Q: The target is a DUF488 domain-containing protein from Alphaproteobacteria.

Target sequence: MYTLGYEGASVVDFIATLKRAGVSLLLDVRQLPQSRRPGFSKRVLSEALKEVGISYRHVRQLGDPKPGRDAARRGDMAEFRLIFNAHLKSDEAQIAIQEAAIVTREETVALMCYERAPKDCHRSIVAERIRDIVSVDIVHLGVHPS

Starting minibinder sequence: QRKLSDSEINNYTYSFLEEYYENVDDGVTLEQIRELVKKTFKEKGLSDEDLEKVLKSLPDEFDYMDEIFKKEEEELNQ

The two are predicted to dock like this:
């Protein structure tokens, strides 16, 4: 399974990166799937992905809650990880992780969020939780600047 | 009137926030979104207590997202 952040990327290069990796399903783990960077708001992104045969799902339950986002914005990554790990223990997040694991057995999945660096983003933690269930390798992709 | 969980409140809040940002360039205002929240809760028979929780959450989340969107726009203009 893959992860990919769109910070600093064009949507054309982002989609090309997914295509080269053979991704068939993009799981959007943003709490709010909206962006001022052209092409990355949910509706427009989903339509663009459909044009190239990539399915899209927004999974809000795996998004970083506001206290976690605030901690990361302050640079307190230890507090961010504590808050996000606590969120993942909820029934809602656990159901979402199990569903993501099921589709990862059947499709080539990528997780998306904003941050370029996977260590700064909750997507890495989500990927690890899915790997604990389905025993897949995690590959952190990067979009090359256009 | 069914009492919503904190998770359901969060889901409503972000669903309305998403509706706002999908339509803001077409002239949809924050006040129109607040009226949509009130209408939706009335139609679903949801409590005034839960309605107030959603309405109170929207201003803080708008302020946060506006700051992030400004940073994204500045990056695009560099």
């Amino acid at each position: 399974m893959y992860t990919l952040g769109y910070e600093g990327a064009s949507v054309v290069d982002f989609i090309a990166t997914l295509k080269r990796a053979g991704v068939s399903l993009l799981l959007d783990v943003r709490q709010l799937p909206q962006s001022r960077r052209p092409g990355f708001s949910k509706r427009v992104l989903s339509e663009a992905l459909k044009e190239v045969g990539i399915s899209y799902r927004h999974v809000r339950q795996l998004g970083d809650p506001k206290p976690g986002r605030d901690a990361a914005r302050r640079g307190d990554m230890a507090e961010f990880r504590l808050i996000f790990n606590a969120h993942l223990k909820s029934d809602e997040a656990q159901i979402a992780i199990q569903e993501a694991a099921i589709v990862t057995r059947e499709e080539t999945v990528a997780l998306m969020c904003y941050e370029r660096a996977p260590k700064d983003c909750h997507r890495s933690i989500v990927a690890e939780r899915i790997r604990d269930i389905v025993s897949v390798d995690i590959v952190h992709l990067g979009v090359h600047p256009s | 009137q069914r009492k919503l969980s904190d998770s359901e409140i969060n889901n409503y809040t972000y669903s309305f926030l998403e509706e706002y940002y999908e339509n803001v360039d077409d002239g949809v205002t924050l006040e129109q979104i607040r009226e949509l929240v009130k209408k939706t809760f009335k139609e679903k028979g949801l409590s005034d207590e839960d309605l107030e929780k959603v309405l109170k959450s929207l201003p803080d989340e708008f302020d946060y997202m506006d700051e992030i969107f400004k940073k994204e726009e500045e990056e695009l203009n560099q």

A: Every structure and outcome here is a computed prediction, with nothing measured in a lab.

Q: Glu73, on the binder's helix 3, rests against target Arg36 and forms a salt bridge with it. Could serine in place of Glu73 give a tighter hold?

A: No, the predicted hold stays similar. Serine only grazes Arg36, while binder Tyr64 gains a hydrogen bond to target Arg69. The salt bridge seems dispensable, and the starting design remains the incumbent.

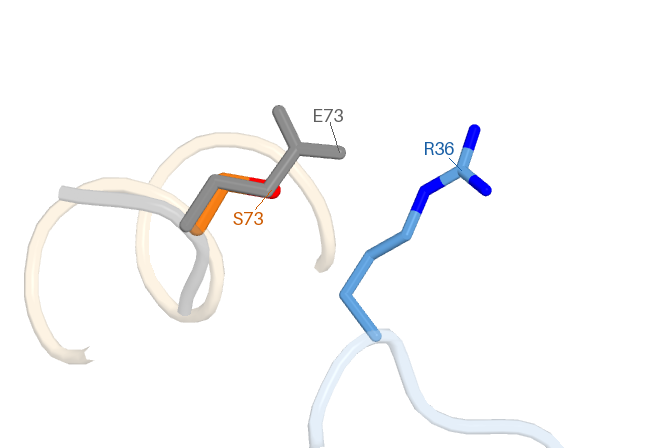
Serine (orange) in place of binder Glu73 (gray), beside target Arg36 (blue). The close-ups each come from a single predicted structure, whose polar contacts are dashed; some don't hold up in repeat predictions, and the text doesn't count them.

Q: Binder Leu76, further along helix 3, lies against target Arg37 and Pro38. Does the mutant with alanine in place of Leu76 outperform the incumbent?

A: No, predicted performance is on par, so leucine stays. Alanine hardly reaches Arg37, but new contacts elsewhere may compensate, including binder Asn10 with target Gln31 and binder Phe69 with target Leu32.

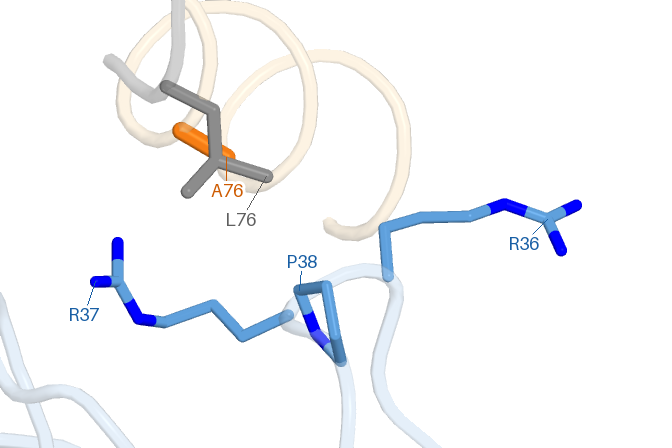
Alanine in place of Leu76, with target Arg36, Arg37 and Pro38.

Q: On helix 3, binder Glu72 hydrogen-bonds to target Tyr6, Ser35 and the Arg36 backbone, and touches Tyr114. How does isoleucine in place of Glu72 affect recognition?

A: Predicted recognition suffers badly, and the mutant cannot be placed reliably on the target. Its contacts are therefore unknown, but an isoleucine side chain cannot make those hydrogen bonds, which probably anchor this end of the helix.

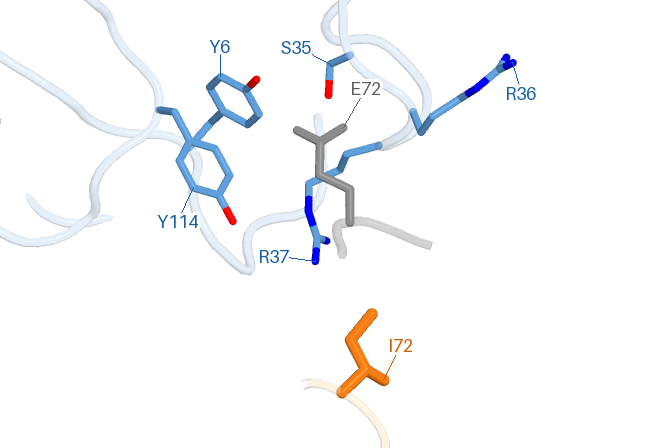
Isoleucine in place of Glu72, overlaid on the incumbent's pose, with target Tyr6, Ser35, Arg36 and Tyr114.

Q: What would you expect from glutamine in place of Glu73, the binder's salt-bridge partner for target Arg36?

A: Expect roughly unchanged binding, so glutamate stays. Glutamine makes no lasting contact with the target. As with serine, this suggests that the position contributes little.

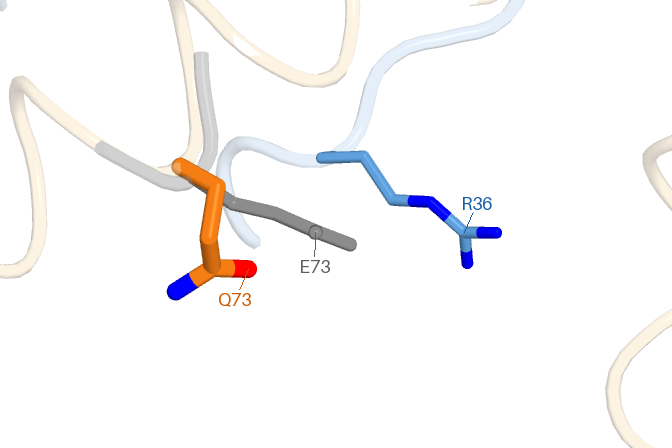
Glutamine in place of Glu73, beside target Arg36.

Q: Tyr14, on the binder's helix 1, sits against target Gln31, Leu32 and Arg60 and hydrogen-bonds to Arg69. What happens with methionine in place of Tyr14?

A: Predicted binding goes up sharply, and this mutant becomes the incumbent. Methionine keeps the packing but gives up the bond to Arg69, while binder Asn10 gains one to Gln31. A slim, flexible side chain probably settles into this patch better than a rigid ring.

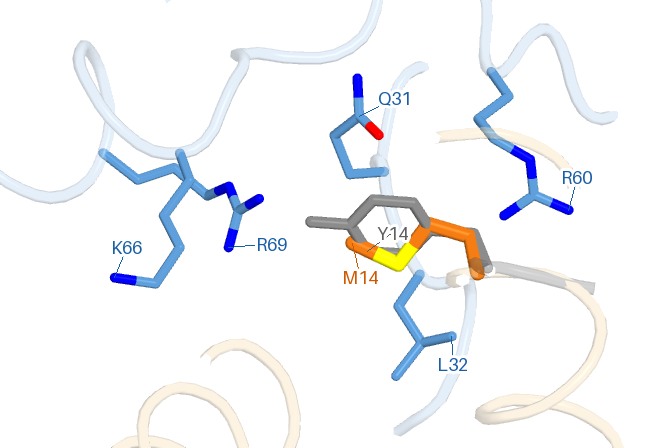
Methionine in place of Tyr14, with target Gln31, Leu32, Arg60 and Arg69.

Q: Binder Asn10, a turn away on helix 1, now hydrogen-bonds to target Gln31. Could glutamate in place of Asn10 tighten the hold?

A: No, the modelled hold is much the same, and asparagine stays. Glutamate keeps that bond and reaches more of the target, touching Pro65, hydrogen-bonding to the Lys66 backbone and pairing with Arg69. The cost of drawing a charge out of water may cancel these gains.

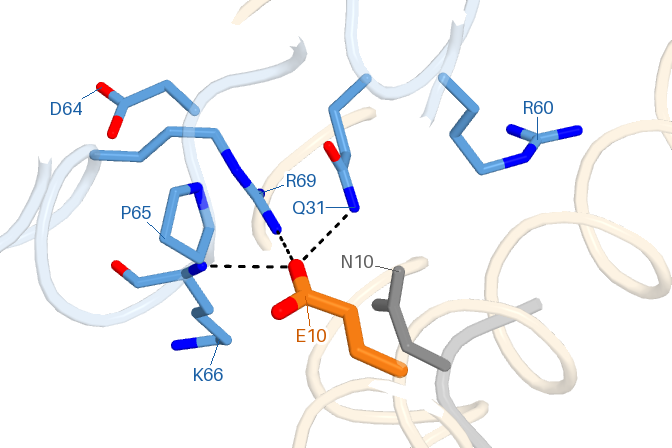
Glutamate in place of Asn10, with target Gln31, Pro65, Lys66 and Arg69.

Q: Binder Glu67, on helix 3, forms a salt bridge with target Arg73. Is it correct to say that arginine in place of Glu67 beats the incumbent?

A: No, the two are predicted to be on par, so the incumbent stands. The substitution brings two positive charges together, but binder Lys71 gains a salt bridge with target Glu7, which may offset the repulsion.

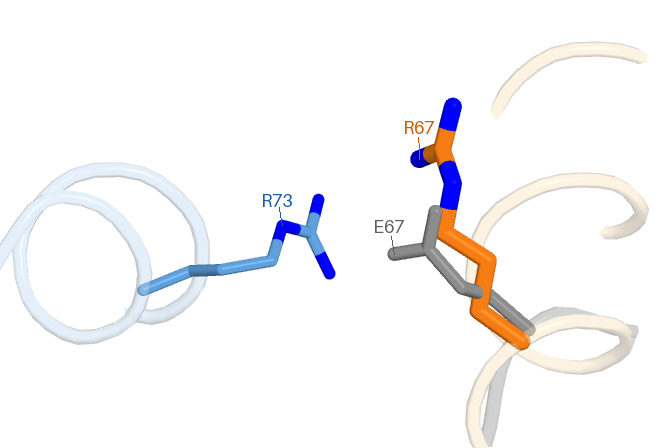
Arginine in place of Glu67, beside target Arg73.

Q: Binder Leu17, on helix 1, nestles against target Leu32. I wonder what lysine in place of Leu17 does to recognition.

A: Recognition is predicted to suffer severely. No trustworthy bound arrangement emerges, so there are no new contacts to read. The likely problem is a charge where two nonpolar side chains previously met.

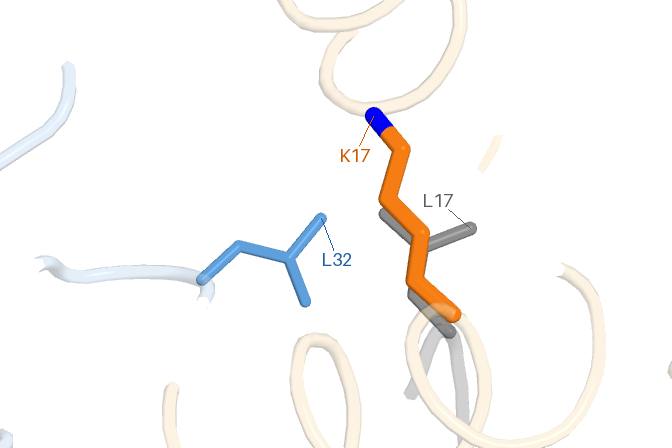
Lysine in place of Leu17, beside target Leu32.

Q: In the incumbent, Glu75 on helix 3 pairs with target Arg37 and hydrogen-bonds to Tyr114, but lies near the like charge of target Glu7. What would you expect from isoleucine in place of Glu75?

A: Expect weaker binding. Isoleucine only brushes Arg37 and Tyr114, and binder Glu72 loses its packing against Arg37. The polar interactions appear to be worth more than relief from the nearby negative charge.

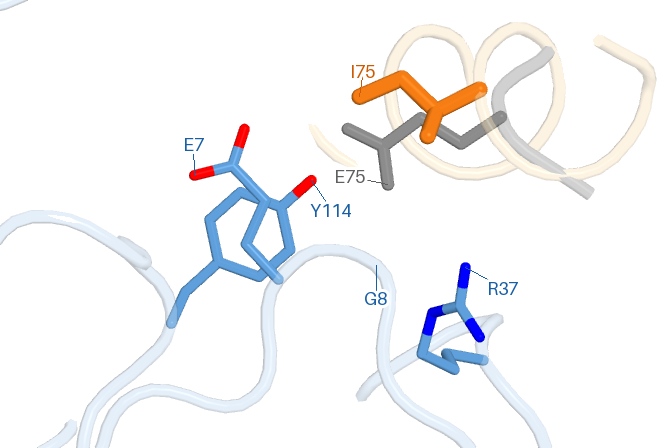
Isoleucine in place of Glu75, with target Glu7, Arg37 and Tyr114.

Q: What happens with glutamine in place of Glu67, the binder residue paired with target Arg73?

A: Predicted binding stays put, and glutamate is retained. A hydrogen bond to Arg73 replaces the salt bridge. With negative, neutral and positive side chains faring alike, charge seems to matter little here.

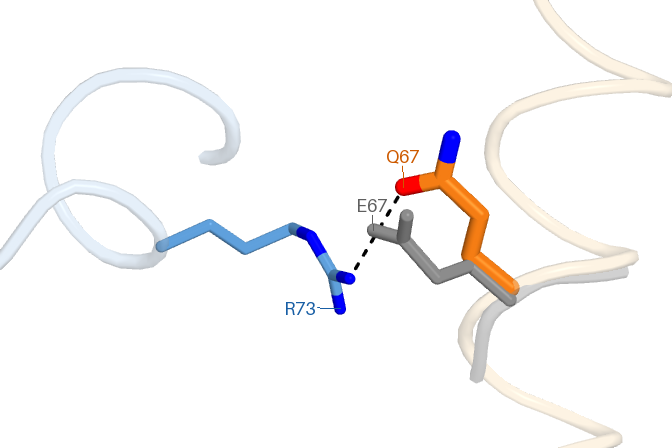
Glutamine in place of Glu67, beside target Arg73.

Q: Binder Met14 rests on target Gln31, Leu32 and Arg60. Could tryptophan in place of Met14 give a tighter hold?

A: No, the predicted hold is far looser. Tryptophan touches the same residues and even hydrogen-bonds to Gln31, but binder Leu17 loses contact with target Leu32. The bulky ring may prop the helix away, which fits methionine also outdoing tyrosine.

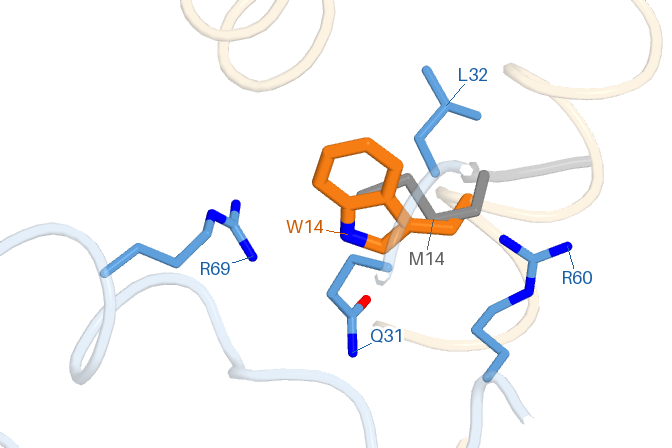
Tryptophan in place of Met14, with target Gln31, Leu32 and Arg60.

Q: Binder Tyr64, on helix 3, lies along target Arg69 and Arg73. Does glutamate in place of Tyr64 outperform the incumbent?

A: No, computed performance is level, so tyrosine stays. Glutamate still touches both arginines and forms salt bridges with them and target Lys66. However, it sits near target Asp70, and binder Glu61 loses its packing against Lys66, so gains and losses may balance.

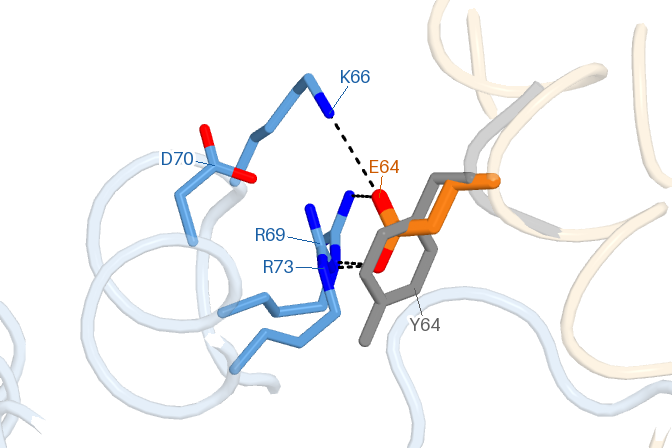
Glutamate in place of Tyr64, with target Lys66, Arg69, Asp70 and Arg73.

Q: Binder Glu72 still hydrogen-bonds to target Tyr6, Ser35 and the Arg36 backbone, and touches Arg37 and Tyr114. How does tyrosine in place of Glu72 affect recognition?

A: Modelled recognition suffers greatly. The new ring touches only Tyr114, and binder Leu76 comes away from target Pro38. Taken with isoleucine, this suggests that these loops need a compact hydrogen-bond acceptor, for which bulk is no substitute.

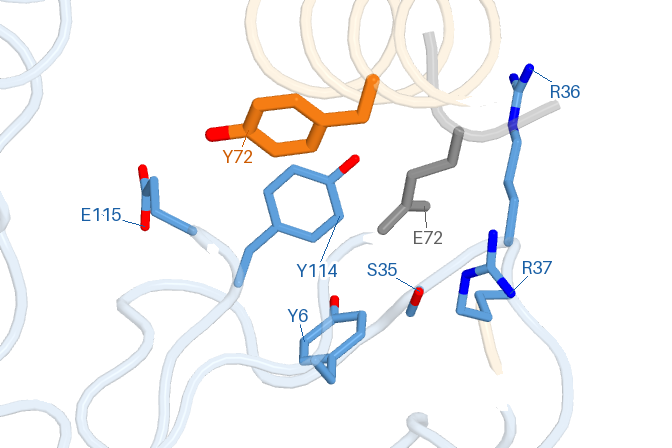
Tyrosine in place of Glu72, with target Tyr6, Ser35, Arg36, Arg37 and Tyr114.

Q: Binder Met65 meets target Leu32 from helix 3. What would you expect from tyrosine in place of Met65?

A: Expect stronger binding, making this mutant, which retains Met14, the new incumbent. Tyrosine contacts both Leu32 and target Arg69. Binder Phe69 also reaches Leu32 and binder Asp25 pairs with target Arg36, although binder Glu72 loses its bond to target Tyr6. The larger side chain probably fills the space beside Leu32 more completely.

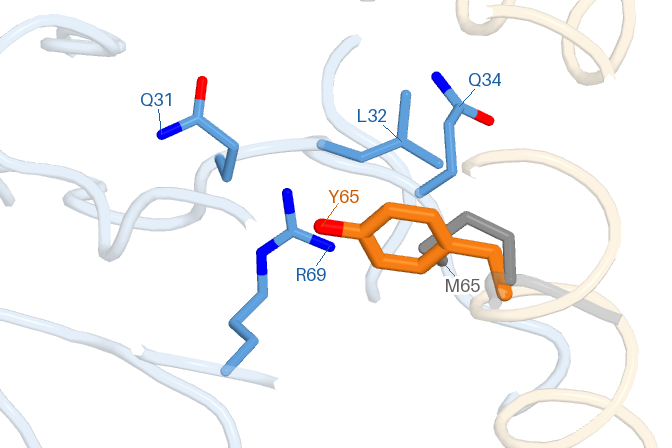
Tyrosine in place of Met65, with target Gln31, Leu32, Gln34 and Arg69.

Q: With binder Tyr65 spanning target Leu32 and Arg69, what happens with valine in place of Tyr65?

A: Predicted binding goes down, so tyrosine stays. Valine touches only Leu32, and the contacts just gained by binder Phe69 and Asp25 disappear. It is probably too short to span the gap.

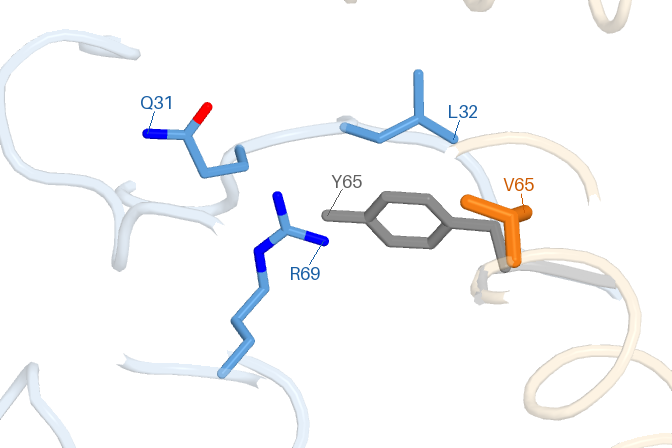
Valine in place of Tyr65, with target Gln31, Leu32 and Arg69.

Q: Binder Ile68, on helix 3, has no consistent contact with the target. Could phenylalanine in place of Ile68 tighten the hold?

A: Yes, the predicted hold is tighter, and this mutant becomes the incumbent. The ring rests against target Tyr114, apparently reaching a surface that isoleucine cannot. Binder Glu72 regains its bond to target Tyr6, binder Ser7 packs against target Glu92, and the backbone of binder Tyr64 hydrogen-bonds to target Arg73.

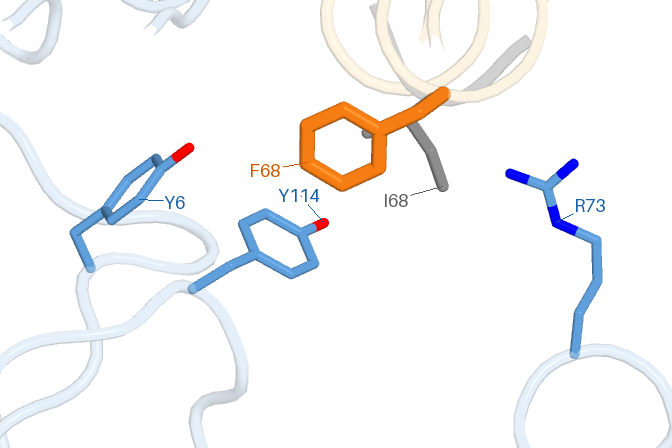
Phenylalanine in place of Ile68, with target Tyr6, Arg73 and Tyr114.

Q: Binder Asp60, on helix 3, just skims target Lys66. Is it correct to say that lysine in place of Asp60 outperforms the incumbent?

A: No, predicted performance is on par, and aspartate stays. Lysine makes equally slight contact with Lys66, so the position is probably too peripheral for its charge to matter.

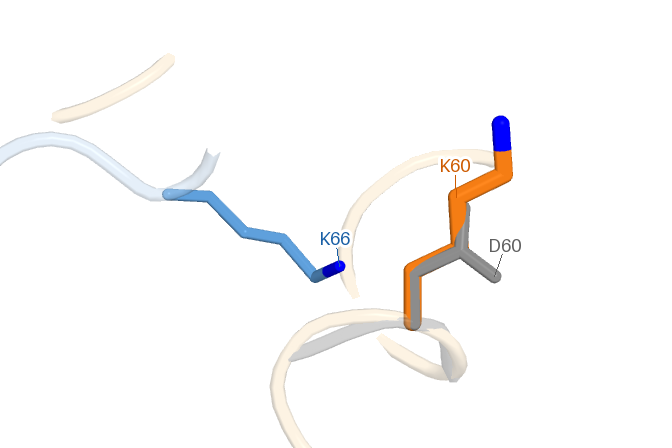
Lysine in place of Asp60, beside target Lys66.

Q: Binder Leu17 still sits against target Leu32. How does arginine in place of Leu17 affect recognition?

A: Predicted recognition suffers heavily. Arginine scarcely meets Leu32, and the backbone of binder Tyr64 loses its bond to target Arg73. As with lysine, a long, charged side chain seems ill suited to this nonpolar contact.

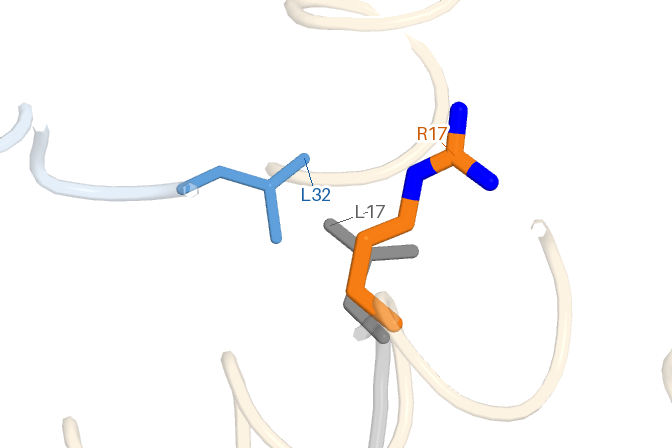
Arginine in place of Leu17, beside target Leu32.

Q: Which design comes out best overall?

A: It is the one with methionine in place of Tyr14, tyrosine in place of Met65 and phenylalanine in place of Ile68, which is predicted to bind far better than the starting design.

Its sequence: QRKLSDSEINNYTMSFLEEYYENVDDGVTLEQIRELVKKTFKEKGLSDEDLEKVLKSLPDEFDYYDEFFKKEEEELNQ

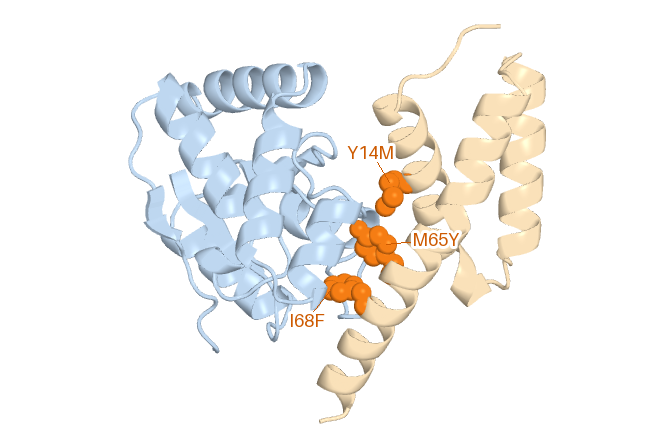
The whole complex, with the target pale blue, the binder pale orange and its substituted Met14, Tyr65 and Phe68 as orange spheres.

Q: What does this target want from a binder?

A: The predictions favor close, largely nonpolar packing around target Leu32, supplied by the binder's flexible Met14, aliphatic Leu17 and aromatic Tyr65. They also favor binder Glu72 for hydrogen bonds to target Tyr6, Ser35 and the Arg36 backbone, flanked by aromatic Phe68 and polar Glu75, both of which meet target Tyr114.

Binder positions 10, 60, 64, 67, 73 and 76 tolerate the single substitutions tried, and extra salt bridges do not in themselves improve predicted binding. What to avoid, on these predictions, is a bulky ring at binder position 14, a positive charge at 17, a short side chain at 65, and trading the glutamate at 72 or 75 for a hydrophobic residue.